# Editing a nanobody against a bacterial SH3 domain-containing protein

The target is a bacterial dipeptidyl-peptidase SH3 domain-containing protein from Sphingomonadaceae.

Target sequence: MGERPDPARHAYRKDLADVALAGRVIASHFAAPRSKTLSSAADLHQSPDENSERVARLDEGAPFAMLDSRGGWAWGYGGEDRKVGYVRVDALNG

Starting nanobody, numbered sequentially along the chain: QVQLVESGGGLVQAGGSLRLSCAASGLTFSIDVMGWFRQAPGKEREFVAAIQSAGNTQYADSVKGRFTISRDNSKNTQYLQMNSLKPEDTAVYYCAAYARRSRYSFDGELYWGQGTQVTVSS

Backbone model:
């Protein structure tokens, strides 16, 4: 394994990682992102909790590349900058 | 026991097309994610494209609009259609697949093919 990818810009957790990171990270599962769009403005959070640290503010119409959805939260890459974090599922189209 | 076999590589002039195939064998159930990576001489291996069993796809920015990934779940086979090829696309292309090791395992495993050479001449 080379140097670890920056977790702020590369979506990986112990349980799940973006398949684009195969061979660079260790995770229990891999998935390909699904393209979503914000139907309303929402905060991107560091954890699946409304009280957790905000990583970014995402405007209505911003892209969200979703890797996981559970408990009312989607996890993936938010915005054009593709910052990693959690956004509420009800803020996403589809 | 699990094998991924790439085919379809070769030499092509810039602007041309190639279609890569990757067939998986030795698995008893569907592959969750299949994809392609490539490695040019002196460079790190990079992601090219992926497709999940549900059909959602992902592409590296450098290939969007030119490459199309698809899969036939019934054959555990994926395809990469490469159009408008450029000399920069020259690399060894590796098929990859993520699948559970058995029906009862909660963990999966990444499998890699041996690679197929794609050379795009100017």
């Amino acid at each position: 394994m080379g140097e670890r990818p920056d977790p702020a810009r590369h979506a990986y957790r112990k349980d799940l990682a973006d398949v684009a990171l195969a061979g660079r990270v260790i995770a229990s599962h891999f998935a390909a992102p699904r393209s979503k769009t914000l139907s309303s403005a929402a905060d991107l959070h560091q954890s699946p909790d409304e009280n957790s640290e905000r990583v970014a503010r995402l405007d209505e119409g911003a892209p969200f590349a979703m890797l996981d959805s559970r408990g009312g939260w989607a996890w993936g890459y938010g915005g054009e900058d593709r910052k990693v974090g959690y956004v509420r599922v009800d803020a996403l189209n589809g | 026991q699990v094998q991924l076999v790439e085919s379809g590589g070769g030499l092509v002039q810039a602007g041309g097309s190639l279609r890569l195939s990757c067939a998986a064998s030795g698995l008893t159930f569907s592959i969750d994610v299949m994809g392609w990576f490539r490695q040019a001489p002196g460079k790190e291996r990079e992601f090219v494209a992926a497709i999940q069993s549900a059909g959602n796809t992902q592409y590296a920015d450098s290939v969007k609009g030119r490459f199309t990934i698809s899969r036939d779940n019934s054959k555990n086979t994926q395809y990469l259609q490469m159009n408008s090829l450029k000399p920069e696309d020259t690399a060894v292309y590796y098929c990859a697949a993520y699948a559970r090791r058995s029906r009862y395992s909660f963990d999966g495993e990444l499998y890699w093919g041996q690679g197929t050479q794609v050379t795009v001449s100017s």

All structures and binding effects described here are computed, and none has been measured.

## Y98->R

In the binder's CDR3, Y98 rests against the target's H29 and F30 and hydrogen-bonds to H29 and the S28 backbone. With arginine, the nanobody is predicted to bind much more weakly, and no reliable pose emerges. A flexible, charged chain is probably a poor substitute for a ring beside these aromatic residues. The starting design remains the template, the design on which the next edits are made.

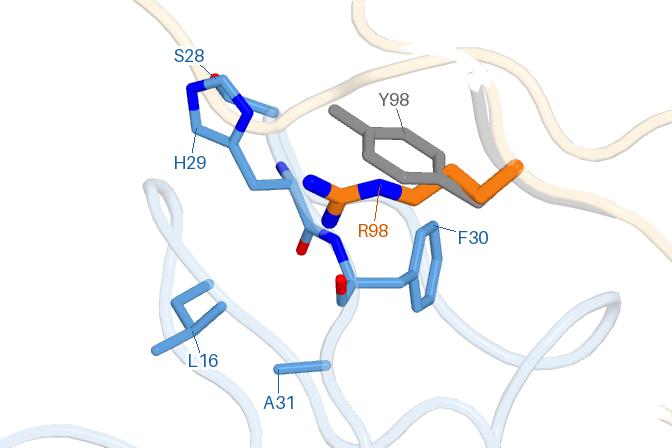
Y98->R overlaid on the earlier pose near target S28, H29 and F30, with the old side chain gray, the new one orange and target residues blue. Each close-up shows one of several predicted models, with close polar atoms joined by dashes; the text goes by what most predictions agree on, which may be fewer bonds.

## V33->D/A50->F

The binder's V33, in CDR1, touches target V19 and A31, while A50 in CDR2 only grazes V19. The modelled interaction gets weaker, and the template stands. The variant cannot be placed with confidence. Charge against a nonpolar surface could be responsible, as could a bulky ring in a small space.

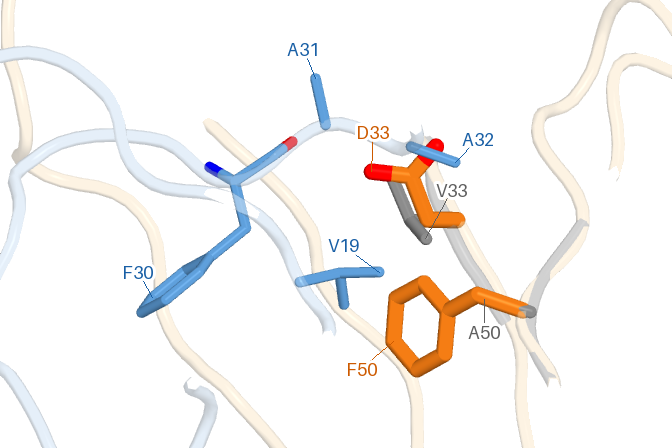
V33->D/A50->F overlaid on the earlier pose near target V19, F30 and A31.

## N56->H

N56 in CDR2 hydrogen-bonds to the target backbone at A32 and P33 and lies against R34. This variant is predicted to bind more weakly and is set aside. Histidine touches R34 and hydrogen-bonds to it, but the backbone bonds vanish, as does the contact of binder L110 with target F30. Asparagine's compact amide seems better matched to that backbone.

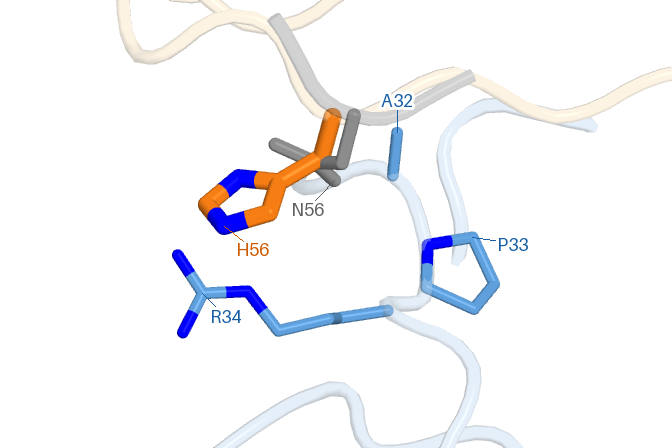
N56->H beside target A32, P33 and R34.

## A54->D/Q58->N

Both positions are in CDR2: A54 just brushes the target's R34, and Q58 hydrogen-bonds to target D18 and touches P33. The modelled interaction gets much stronger, making this the new template.

D54 forms a salt bridge with R34, and the shorter N58 trades D18 for a hydrogen bond to the P33 backbone. Binder R100 gains contact with target H29, while binder Q52 and F106 lose hydrogen bonds. Charge pairing is an appealing explanation, but neither edit is tested alone.

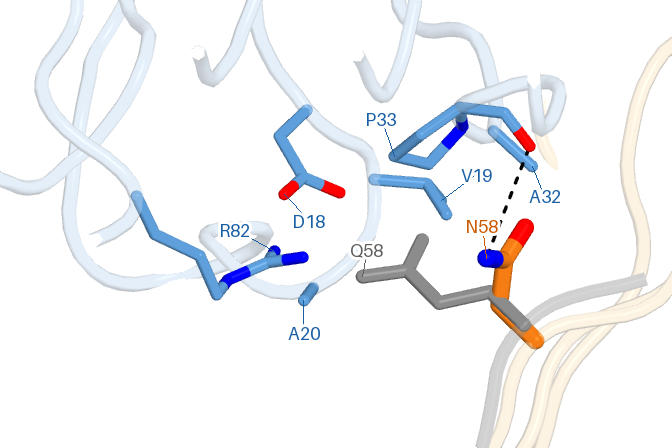
Q58->N among target D18, A32 and P33.

## R100->T/F106->Y/G108->L

Within CDR3, R100 leans on the target's H29, while F106 and G108 skim S28. Predicted binding is far weaker, so the edits are dropped. L108 reaches H29, but T100 and Y106 make no lasting contact. Losing the arginine contact may matter, or the loop may need glycine's flexibility.

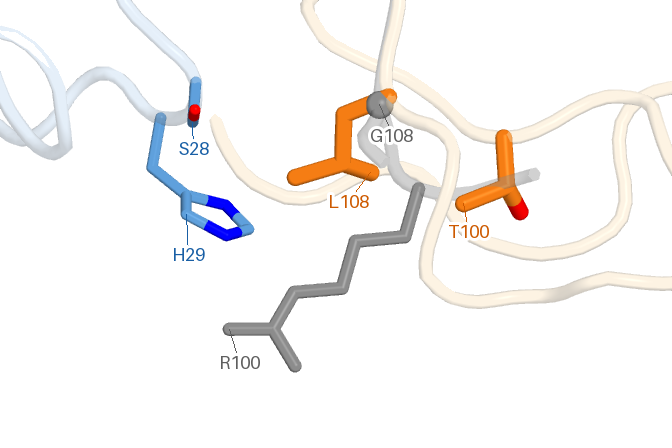
G108->L and R100->T near target S28 and H29.

## Y98->F

This edit removes the hydroxyl from binder Y98, which began with its ring against target H29 and F30 and hydrogen bonds to S28 and H29. The variant is predicted to bind more tightly and becomes the template.

F98 keeps the ring contacts without the hydrogen bonds. Binder V33 now reaches F30, and Q52 and F106 regain bonds to target A32 and H29, though R100 leaves H29. The ring appears to be what counts, and shedding the hydroxyl may let its neighbours settle better.

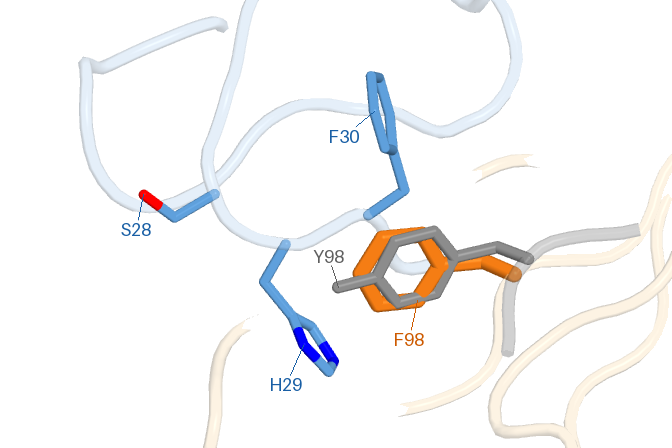
Y98->F beside target S28, H29 and F30.

## V33->M

The binder's V33 now sits against target V19 and F30. Methionine makes the modelled interaction much weaker and is not kept. M33 touches only V19, the pose moves, and binder N56 loses its bond to the target's P33 backbone. The longer chain probably does not fit, even though it is nonpolar.

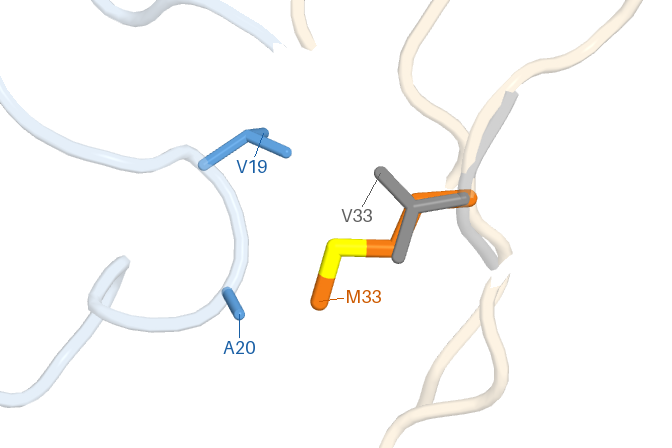
V33->M near target V19 and A20, with the old binder overlaid on the new pose.

## N56->D

Binder N56 still bonds to the backbone of target A32 and P33, next to R34. With aspartate, the design is predicted to bind far more weakly, and asparagine stays.

D56 only grazes P33, R34 and S35 and forms no salt bridge. New contacts from binder Q52 and L110 do not compensate. Aspartate has asparagine's shape but cannot donate a hydrogen bond, so, as with histidine, the lost backbone bonds are the likely cost.

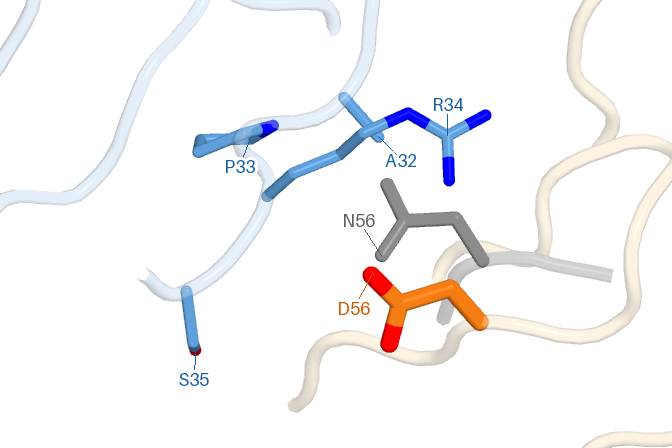
N56->D near target A32, P33, R34 and S35.

## V33->K

Lysine replaces the binder valine that contacts target V19 and F30. The modelled interaction weakens sharply, leaving the template as it is. No dependable pose is found, plausibly because lysine brings both extra length and a charge to a snug nonpolar site.

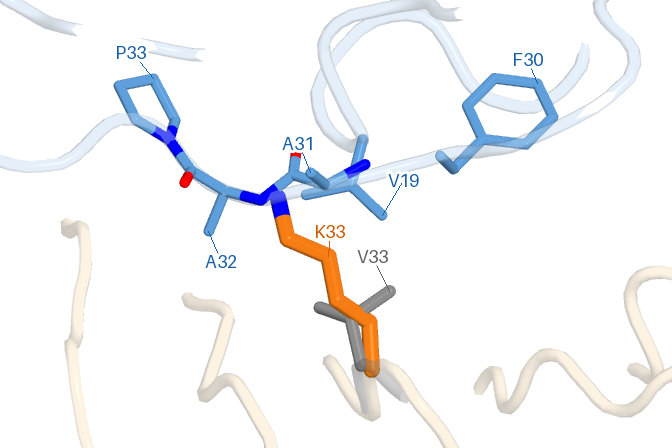
V33->K overlaid on the earlier pose near target V19, F30 and A31.

## D32->W/N56->E/F98->R

Binder D32 in CDR1 touches and hydrogen-bonds to target H29, N56 holds the A32 and P33 backbone, and F98 meets H29 and F30. The variant is predicted to bind much more weakly and is discarded. Its pose is uncertain. Arginine at 98 was damaging alone in the starting design and may suffice here, so little can be said of the other edits.

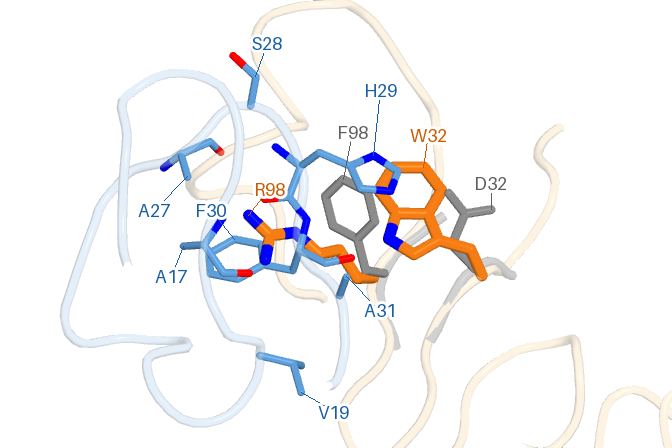
F98->R and D32->W overlaid on the earlier pose near target S28, H29 and F30.

## F106->V

F106 in CDR3 lies against the target's H29 and bonds to it through its own backbone. Predicted binding is about the same with valine, and the template is retained. V106 loses the packing but keeps the backbone bond, which suggests that the ring contributes little.

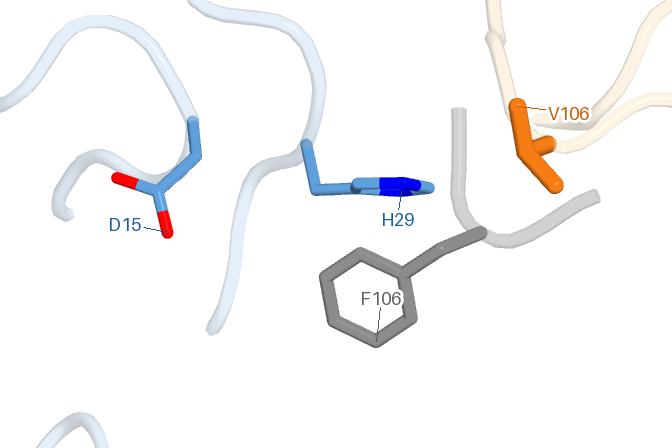
F106->V near target D15 and H29.

## L110->I

L110, late in CDR3, touches the target's A22. The modelled interaction is essentially unchanged, so the edit is not adopted. The pose shifts: I110 reaches both A22 and F30, and binder F98 gains target V19 and A22. Meanwhile binder V33, F37 and Q52 lose contacts, so gains and losses may cancel.

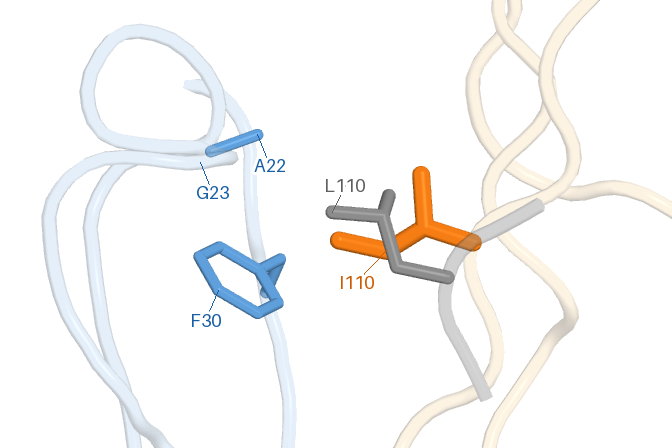
L110->I beside target A22, G23 and F30.

## S105->T/F106->V/L110->I

In CDR3, S105 has no stable target contact, F106 engages target H29, and L110 touches A22. Together these edits are predicted to make the nanobody bind more tightly, and all three enter the template.

Neither T105 nor V106 holds the target, but I110 spans A22 and F30, and binder F98 reaches V19. Binder Q52 and N58 gain hydrogen bonds to target R34 and P33, while bonds to the A32 backbone disappear. The edits at 106 and 110 were each neutral alone, and S105->T is never isolated. The combination may reshape the loop, but the contacts do not single out a cause.

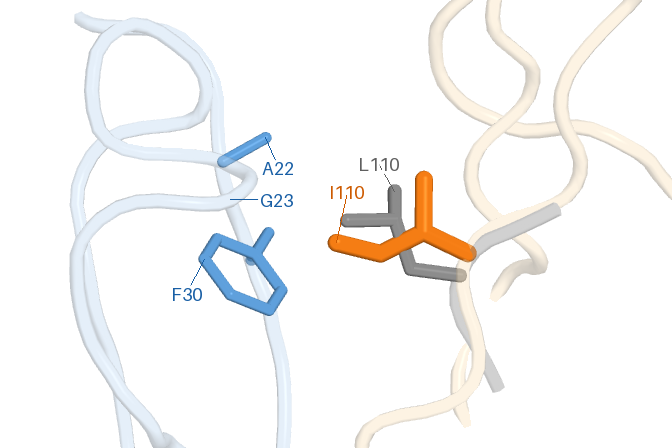
L110->I, as part of the triple edit, beside target A22, G23 and F30.

## F98->H

Binder F98 now nestles among target V19, A22 and F30. Histidine leaves the modelled interaction much weaker and is rejected. H98 keeps F30 but exchanges V19 and A22 for H29, and binder Q52, N58 and R101 lose hydrogen bonds. A smaller, polar ring probably serves this hydrophobic patch poorly.

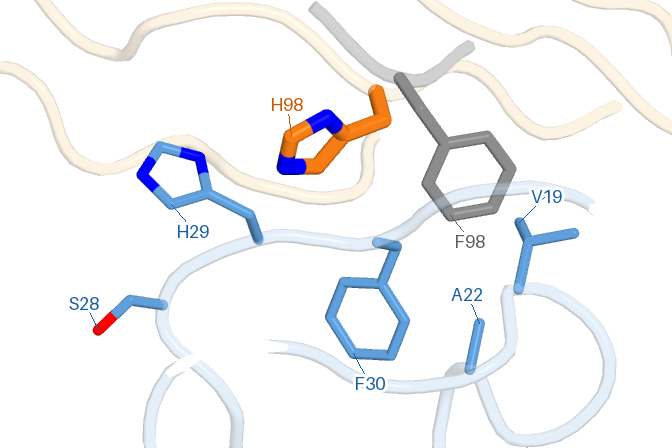
F98->H among target V19, A22, H29 and F30.

## R100->L/I110->L

Binder R100 has no persistent target contact in this template, whereas I110 touches target A22 and F30. The variant is predicted to bind much more weakly, and neither edit is kept.

L100 reaches H29, but L110 lets go of F30. Binder Q52, N58 and R101 lose their bonds to target R34, P33 and H29, while bonds to the A32 backbone return. Isoleucine may matter more in this loop than when first tried, though R100->L could also be responsible.

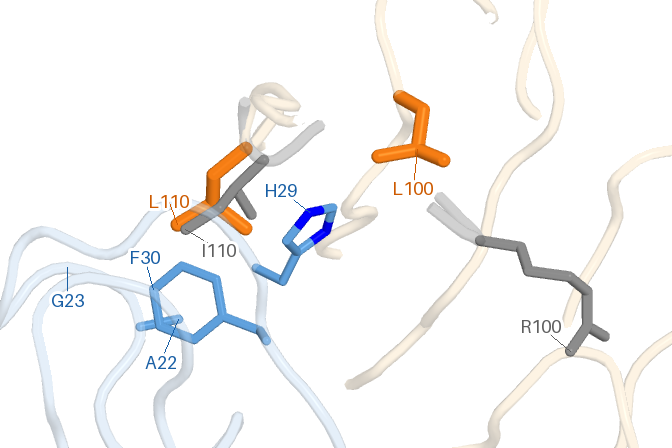
I110->L and R100->L near target A22, H29 and F30.

## D54->M/F98->V/D107->E

Binder D54 pairs with target R34, F98 covers V19, A22 and F30, and D107 in CDR3 touches S28 and hydrogen-bonds to H29. The modelled interaction gets far weaker, so the template holds.

In a shifted pose, M54 has no stable partner, V98 retains only F30, and E107 lies against target L16 and H29 without the hydrogen bond. Losing the salt bridge and shrinking the hydrophobic contact probably both hurt, but their shares are unknown.

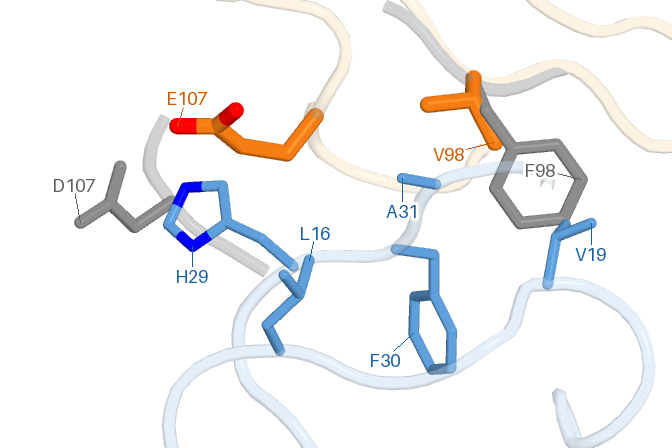
D107->E and F98->V near target L16, V19, H29 and F30, with the old binder overlaid on the new pose.

## V33->L/D54->Q/F98->Y

Binder V33 touches target V19, D54 makes the salt bridge with R34, and F98 sits on the V19, A22 and F30 patch. Much weaker binding is predicted, and the variant is left behind. No trustworthy pose is available to explain why. Added bulk at 33, lost charge at 54 and the restored hydroxyl at 98 are all plausible costs.

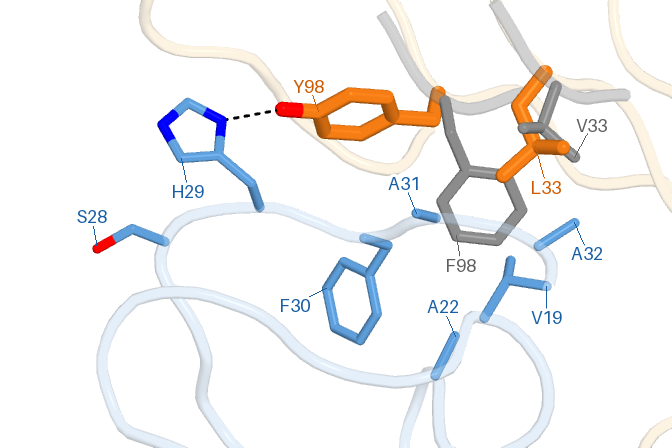
F98->Y and V33->L near target V19, A22 and F30.

## F98->M/I110->L

Binder F98 and I110 both contact target A22 and F30, and F98 also reaches V19. With this pair of edits the modelled interaction is considerably weaker, and the template stays.

M98 touches H29 and F30, and L110 keeps only A22. Binder Q52, N58 and R101 again lose hydrogen bonds. Phenylalanine and isoleucine seem to cover the patch better than their more flexible replacements, although neither edit is isolated.

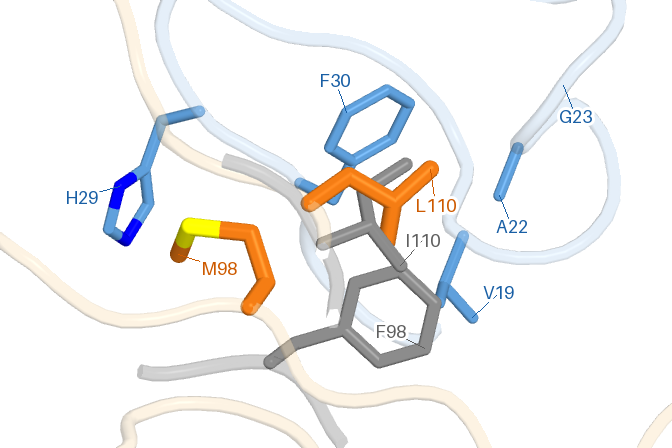
F98->M/I110->L near target V19, A22, H29 and F30.

## The final design and what the target wants

The best design carries A54->D/Q58->N/Y98->F/S105->T/F106->V/L110->I. It is predicted to bind much more tightly than the starting nanobody, with a confidently modelled interface.

Final sequence: QVQLVESGGGLVQAGGSLRLSCAASGLTFSIDVMGWFRQAPGKEREFVAAIQSDGNTNYADSVKGRFTISRDNSKNTQYLQMNSLKPEDTAVYYCAAFARRSRYTVDGEIYWGQGTQVTVSS

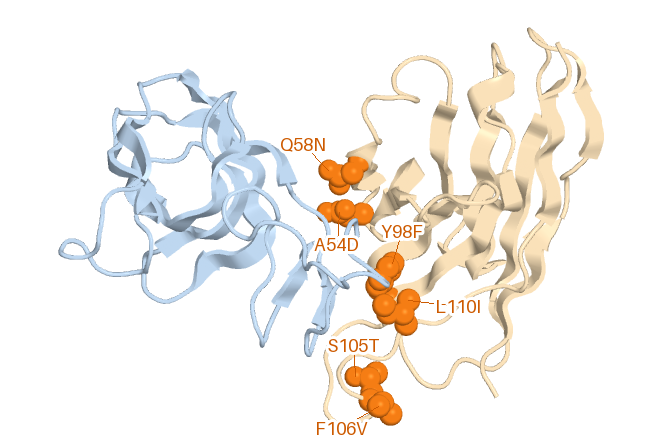
The final complex, with the target pale blue, the binder pale orange and the side chains that differ from the start as orange spheres.

The predictions favor close nonpolar packing on the target's V19, A20, A22 and F30. The binder does best with phenylalanine at 98, a compact valine at 33 and, alongside T105 and V106, isoleucine at 110. Its framework residues F37, F47 and W112 cover A20 and A22, though they are never varied.

Around the target's P33 and R34, the predictions favor precisely placed polar groups from CDR2: an acid at 54 for the salt bridge, a neutral asparagine at 56 for the backbone, and supporting hydrogen bonds from Q52 and N58. The benefits of D54 and N58 are seen only together. At target S28 and H29, binder R101, D107 and the G108 backbone supply further hydrogen bonds, while position 106 needs no ring.

The predictions argue against long or charged side chains at binder position 33, polar or charged ones at 98, and histidine or aspartate at 56. Even beside the target's arginine, an acid is not automatically favored, especially where it replaces an amide that holds the backbone.